A loop phenylalanine, set in a run of four hydrophobic residues beside a largely polar helix, marked the site on the target, a chalcone isomerase-like protein from Chromobacteriaceae. The starting design was a 70-residue, three-helix minibinder. All structures and effects on binding were computed, not measured.

Target: MAASAEINDGESFERQQYIDHQTVTLHGVGKRTFLFFDIYAAGFYGNVPPAENKFVLAKMAPCMIELHLLRTVSANELMHTLSGAFRRNSSEKTLLALANKIQALQGMIERTGTLNTGDIVQISFNGKGTAIALNGKPLGPLIDGYSFAEMIFAIWLGDNPIDTALKQHLLYG

Starting binder: MTVKELIETVESEMFENADKLKNHPFAEELDDKFFDIAVELESLKADRKPDKDKLEIILEKFEEARKLIQ

A model of the two together, with the target as the first chain:
Amino acid sequence: MAASAEINDGESFERQQYIDHQTVTLHGVGKRTFLFFDIYAAGFYGNVPPAENKFVLAKMAPCMIELHLLRTVSANELMHTLSGAFRRNSSEKTLLALANKIQALQGMIERTGTLNTGDIVQISFNGKGTAIALNGKPLGPLIDGYSFAEMIFAIWLGDNPIDTALKQHLLYG
Amino acid sequence: MTVKELIETVESEMFENADKLKNHPFAEELDDKFFDIAVELESLKADRKPDKDKLEIILEKFEEARKLIQ
Repeated sequence: MAASAEINDGESFERQQYIDHQTVTLHGVGKRTFLFFDIYAAGFYGNVPPAENKFVLAKMAPCMIELHLLRTVSANELMHTLSGAFRRNSSEKTLLALANKIQALQGMIERTGTLNTGDIVQISFNGKGTAIALNGKPLGPLIDGYSFAEMIFAIWLGDNPIDTALKQHLLYG
Repeated sequence: MTVKELIETVESEMFENADKLKNHPFAEELDDKFFDIAVELESLKADRKPDKDKLEIILEKFEEARKLIQ
């Protein structure tokens, strides 16, 4: 039985989540810290092939990263963080190719505004597109395409993740 | 001093002051200022060619925060 994992300060993650009525199982949890800031707890739901040392979205889908916010994050701070994370893991050619989809994401963030402590963000890939939900409510339509999903999940699971210790906890329990 | 070294200096100083913020009269304001600075520094570190104007704005923000600590 996969346990509900508890991160400090009482954050807990359900053992299972649902993507288009398919069950995905919690694989690992960790906390995103930066300097002395606790920003969010994160959980990864999906299949992690034992033979892979790399994030391979096609073999891990359907999958979800669920974030539990531990502090307030403004839309502007979120945009700065995402922009940097995209540049760390994607070439400029790739970012230009995905510009319209990145703009769709930016629009979702701008309409949402500030994220608050206790907010739950779910980012899921169903095999065709990426869904983003805040507290169970979709922030917009699916953002289609494998390349966009790969760019998004690489933030946490890519070769240059936002937090190396978090990546380890998400992929290796 | 390089841009990278300046960034690392600011980050080190914020880290060294982290415990002092907990009981500081301006703890909430300082936490918000430090977080904003930290986010902007991470974004700058991801740039292939760091924008000098952005760095100067960040350094000004940090100087103001430093005065508030004192």

Each mutant was made from the reference, the best binder up to that point, and compared with it.

## Mutant 1

F15N replaced a helix 1 ring that lay against target Leu35, while E56N and R66L altered helix 3, outside the interface. The mutant ranked higher and became the reference. Asn15 only grazed target Leu35 and Phe36, and the contacts did not explain the gain.

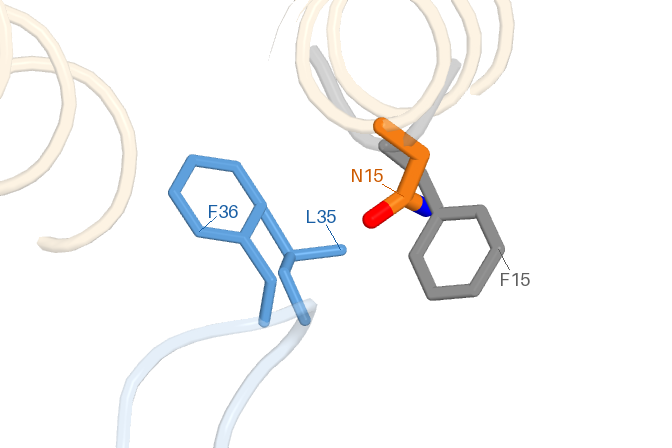
F15N beside target Leu35 and Phe36, with the old side chain gray, the new one orange and target residues blue. Dashes in these pictures mark polar contacts in a single prediction; only those that persist from model to model count as bonds in the text.

## Mutant 2

A18F enlarged a helix 1 alanine that touched target Phe36. It scored below the reference and was dropped. Phe18 still met that ring, but binder Glu11 lost target Leu35, suggesting that the bulk disturbed the fit of the helix.

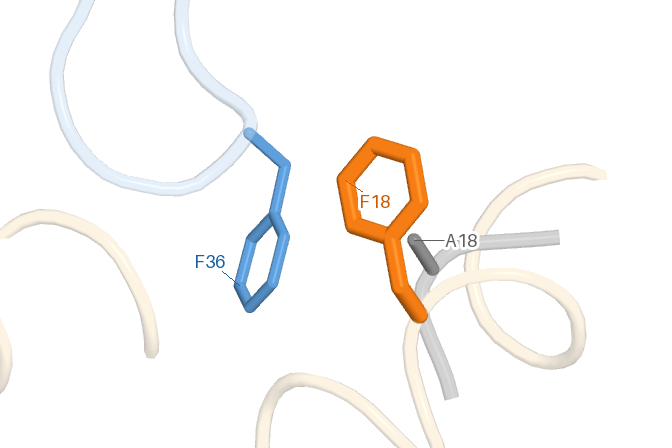
A18F beside target Phe36.

## Mutant 3

D32A removed a helix 2 salt bridge to target Arg71. Predicted binding improved, and the change was kept. Ala32 only brushed target Arg71 and Glu77. With binder Asp31 also placed to pair with that arginine, a second acid near target Glu77 may have cost more than it contributed.

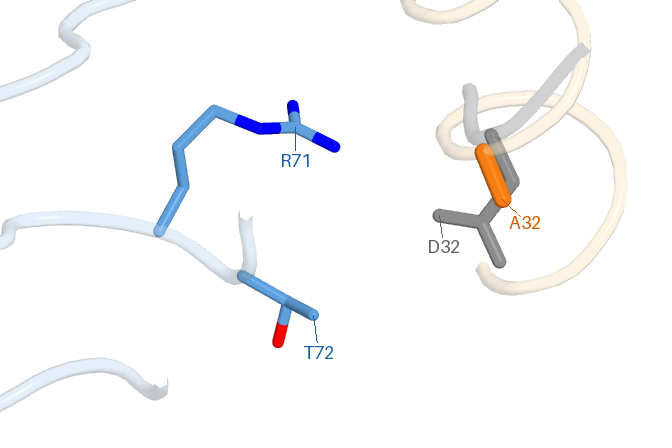
D32A beside target Arg71 and Thr72.

## Mutant 4

F34L, F35D and V39E altered helix 2. Binder Phe34 had touched target Phe36, Val39 had met target Glu77, and Phe35 had nestled among target Phe37, Ile39, Arg71, Val73 and Glu77. The mutant ranked far lower and was discarded. It could not be placed reliably, plausibly because two acids had replaced nonpolar contacts beside target Glu77.

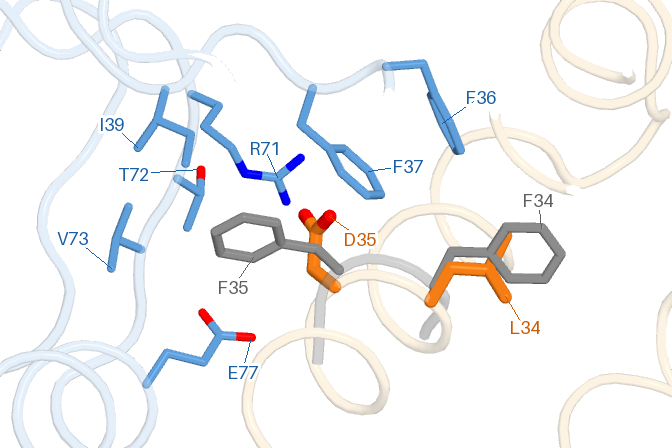
F35D and F34L laid onto the reference pose, with target residues including Phe36, Phe37, Arg71 and Glu77.

## Mutant 5

A18F, facing target Phe36, was paired with D47E, which lengthened a loop acid bridged to target Arg87. The pair came out behind in the prediction and was dropped. Phe18 reached target Phe36 and Phe37, but binder Leu21 and Phe34 lost the former, and Glu47 formed no salt bridge. Either change could have been responsible.

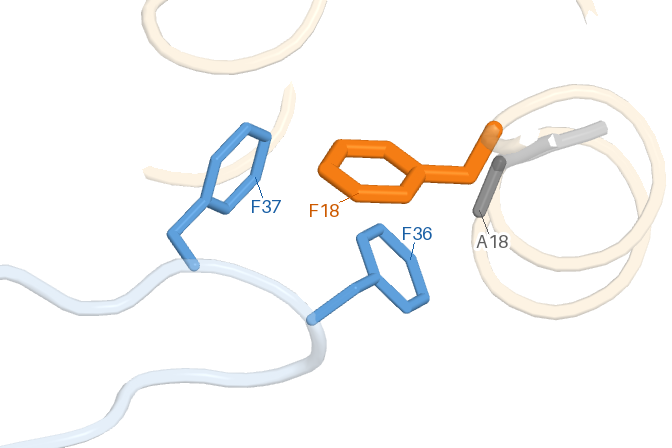
A18F beside target Phe36 and Phe37.

## Mutant 6

A18E put an acid in place of the alanine against target Phe36. It ranked better and was carried forward. Glu18 kept the contact, binder Phe34 lost it, and binder Ser43 gained a hydrogen bond to the backbone of target His80. Glutamate may have laid its methylenes against the ring while leaving its charge in water.

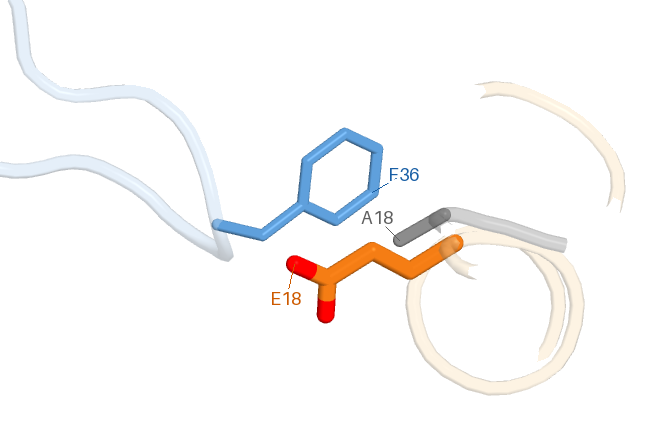
A18E beside target Phe36.

## Mutant 7

F35V shrank the side chain resting on target Phe37, Ile39, Arg71 and Glu77, and A38N put an amide where alanine had met target Phe34. Predicted binding was greatly reduced, and neither change was kept. No dependable pose emerged. Lost aromatic packing, a polar group crowded against a ring, or both could have accounted for this.

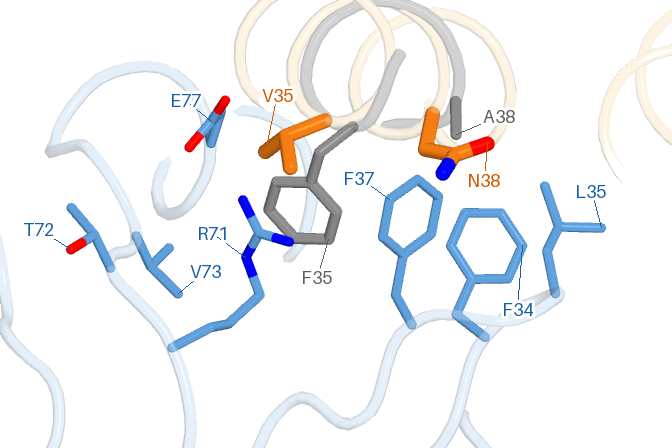
F35V and A38N laid onto the reference pose, with target residues including Phe34, Phe37, Arg71 and Glu77.

## Mutant 8

M14F replaced a methionine that skimmed target Leu35 and Phe36, while S43G removed a serine hydrogen-bonded to target His80 and Arg87. The mutant scored far below the reference and was discarded. Phe14 settled on target Phe36, but binder Glu11 and Glu18 lost their loop contacts, and Gly43 made no lasting contact. Crowding, missing hydrogen bonds and glycine's weak helix propensity were all possible causes.

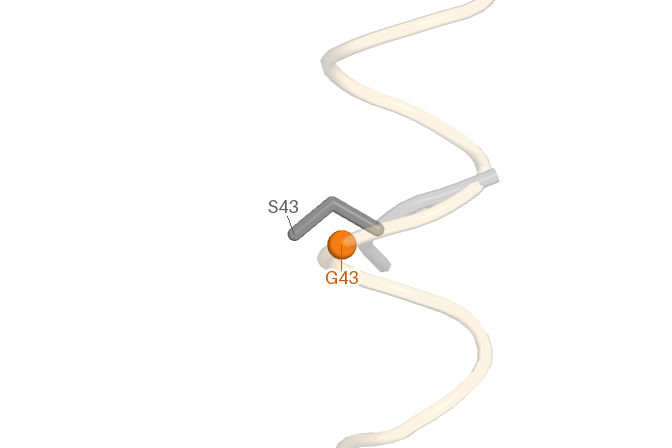
S43G, with the old binder laid onto the new pose and no target residue near enough to draw.

## Mutant 9

E18A restored alanine opposite target Phe36, and F35S removed the ring lying on target Phe37, Ile39, Arg71 and Glu77. This combination ranked far worse, so the reference stood. The binder shifted, leaving Ala18 out of contact and Ser35 on only target Phe37 and Arg71. Serine was probably too small to hold the pose, although undoing A18E may also have contributed.

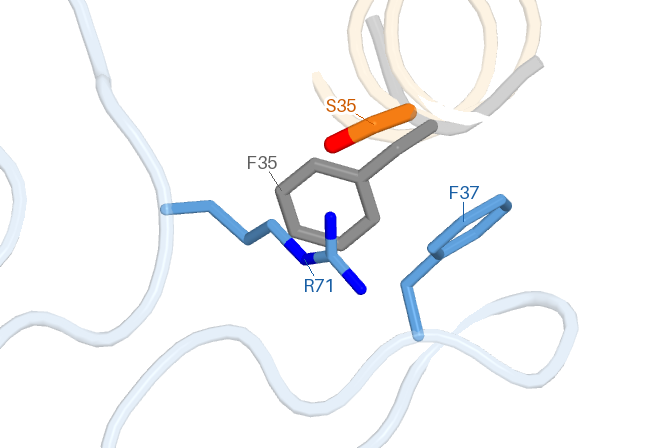
F35S beside target Phe37 and Arg71, with the old binder laid onto the new pose.

## Mutant 10

L6Q altered a helix 1 position outside the interface, and M14I replaced the methionine loosely touching target Leu35 and Phe36. The mutant came out ahead in the prediction and became the reference. Ile14 packed against target Leu35, Phe36 and Phe37. Binder Asn15 gained contact with target Leu35 and a hydrogen bond to the Phe36 backbone, while binder Glu42 paired with target Arg32. The branched isoleucine probably fitted the loop better, though its effect was not separated from that of L6Q.

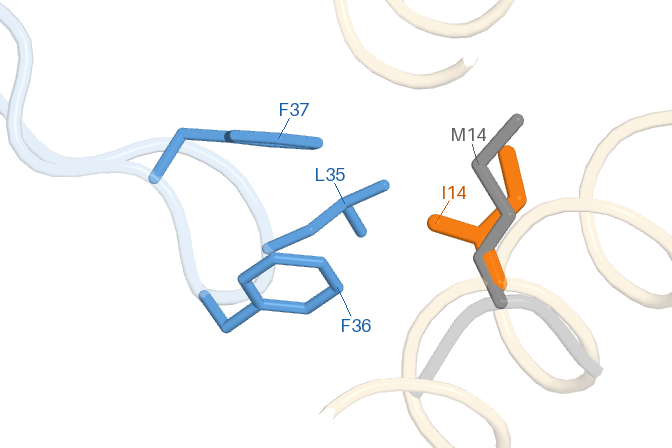
M14I beside target Leu35, Phe36 and Phe37.

## Mutant 11

E18I and L21M changed residues in firm and faint contact, respectively, with target Phe36, and A46Q enlarged an alanine against target Gly84 and Arg88. The set ranked much lower and was dropped. Gln46 added a hydrogen bond to target Arg88, but binder Asn15 lost its loop contacts and Glu42 its salt bridge. The new shapes at positions 18 or 46 may have unseated the helices.

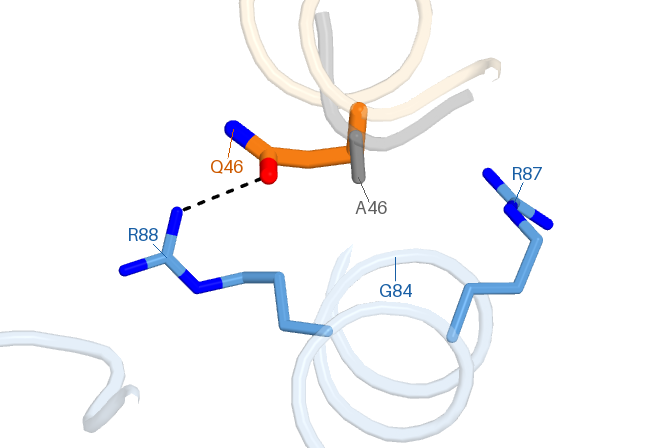
A46Q beside target Gly84, Arg87 and Arg88.

## Mutant 12

E18D shortened the acid on target Phe36, and F34L replaced a binder ring that scarcely reached target Phe37. Predicted binding was reduced, leaving the reference in place. Asp18 still met target Phe36 and Leu34 stayed peripheral, but binder Glu42 lost target Arg32. Aspartate may have offered the ring too little nonpolar surface.

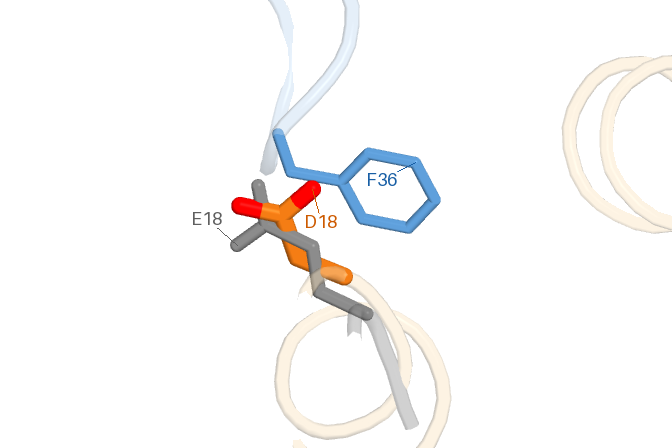
E18D beside target Phe36.

## Mutant 13

E11W and E18W put tryptophans where glutamates had met target Leu35 and Phe36, respectively. The mutant came out far behind in the prediction and was discarded. Trp11 additionally reached target Phe34, and Trp18 target Phe37, but binder Asn15 lost its hydrogen bond to the loop backbone. The large rings may have prevented a close fit.

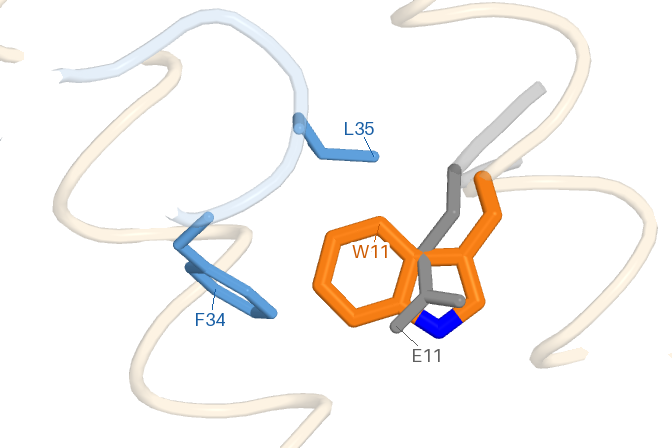
E11W beside target Phe34 and Leu35.

## Mutant 14

L21H and F34M altered marginal contacts with target Phe36 and Phe37, respectively, while F35R replaced the ring among target Phe37, Ile39, Arg71 and Glu77. These changes scored far below the reference and were dropped. The binder's placement became uncertain, probably because arginine brought charge into a partly hydrophobic patch beside target Arg71, though it was not tested alone.

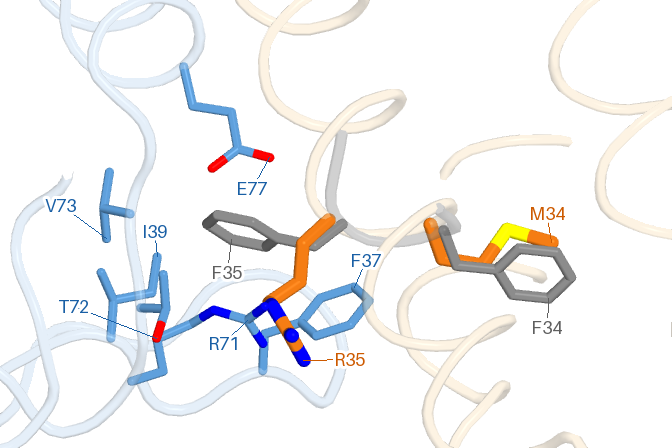
F35R and F34M laid onto the reference pose, with target residues including Phe37, Ile39, Arg71 and Glu77.

## Mutant 15

E11L and E40Q removed acids that lay against target Leu35 and His80, respectively. Predicted binding improved, and both were kept. Leu11 retained its partner, Gln40 made only light contact, and binder Glu42 lost its bridge to target Arg32. Matching leucine with leucine was a plausible benefit, although either change could have helped.

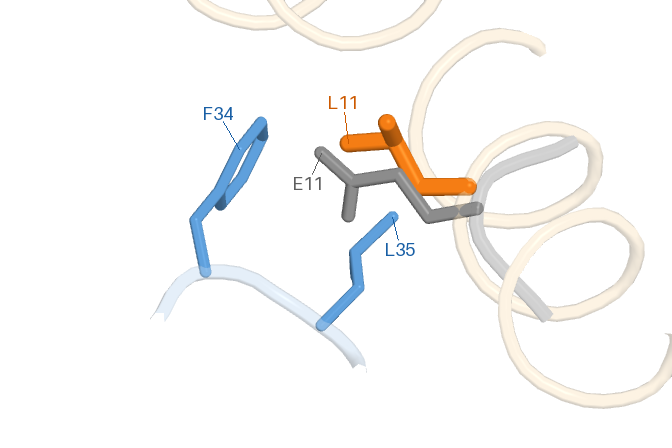
E11L beside target Phe34 and Leu35.

## Mutant 16

N17Q and K45H changed residues with no lasting target contact, and F34L again replaced the ring grazing target Phe37. The mutant scored above the reference and replaced it. Gln17 stayed out of contact and Leu34 remained marginal, but His45, on helix 2, hydrogen-bonded to target Arg88, and binder Glu42 regained target Arg32. These polar contacts may have supplied the gain, though no change was isolated.

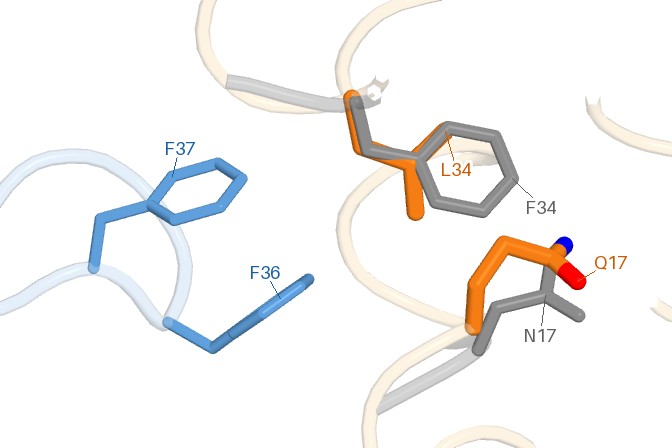
F34L and N17Q, with target Phe36 and Phe37.

## Final design

Mutant 16 was the best design overall. It ranked far higher than the start and had a confidently predicted interface. It carried L6Q, E11L, M14I, F15N, N17Q, A18E, D32A, F34L, E40Q, K45H, E56N and R66L.

Final binder: MTVKEQIETVLSEINEQEDKLKNHPFAEELDAKLFDIAVQLESLHADRKPDKDKLNIILEKFEEALKLIQ

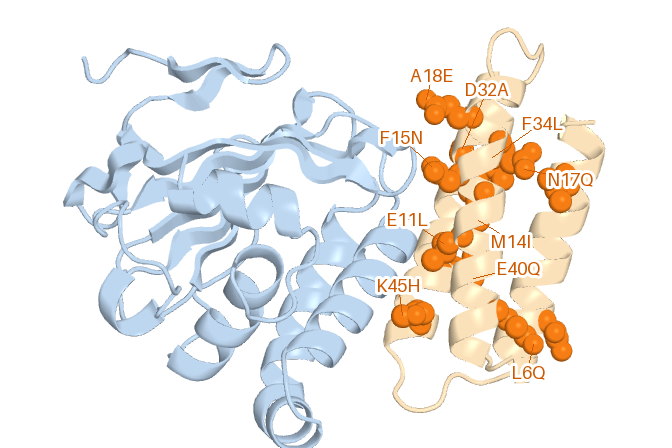
The final complex, with the target pale blue, the binder pale orange and side chains that differ from the start as orange spheres.

Against the target's hydrophobic stretch from Phe34 to Phe37, the predictions favored binder side chains of modest size: aliphatic Leu11 and Ile14, Asn15 to bond with the backbone, flexible Glu18 and small Ala38. Binder Phe35 appeared to be the aromatic anchor among target Phe37, Ile39, Arg71 and Glu77. Every mutant lacking it ranked far lower, although each also carried other changes.

Along the target helix, the favored binder kept nonpolar Val39 against Glu77, small Ala46 against Gly84, and hydrogen bonds from Ser43 and His45. Binder acids Asp31, Glu42 and Asp47 paired with target Arg71, Arg32 and Arg87, respectively. The predictions disfavored an aromatic residue at binder position 18, an acid at 32 and, in combination with other changes, the loss of Phe35 or Ser43 and added bulk at 38 or 46.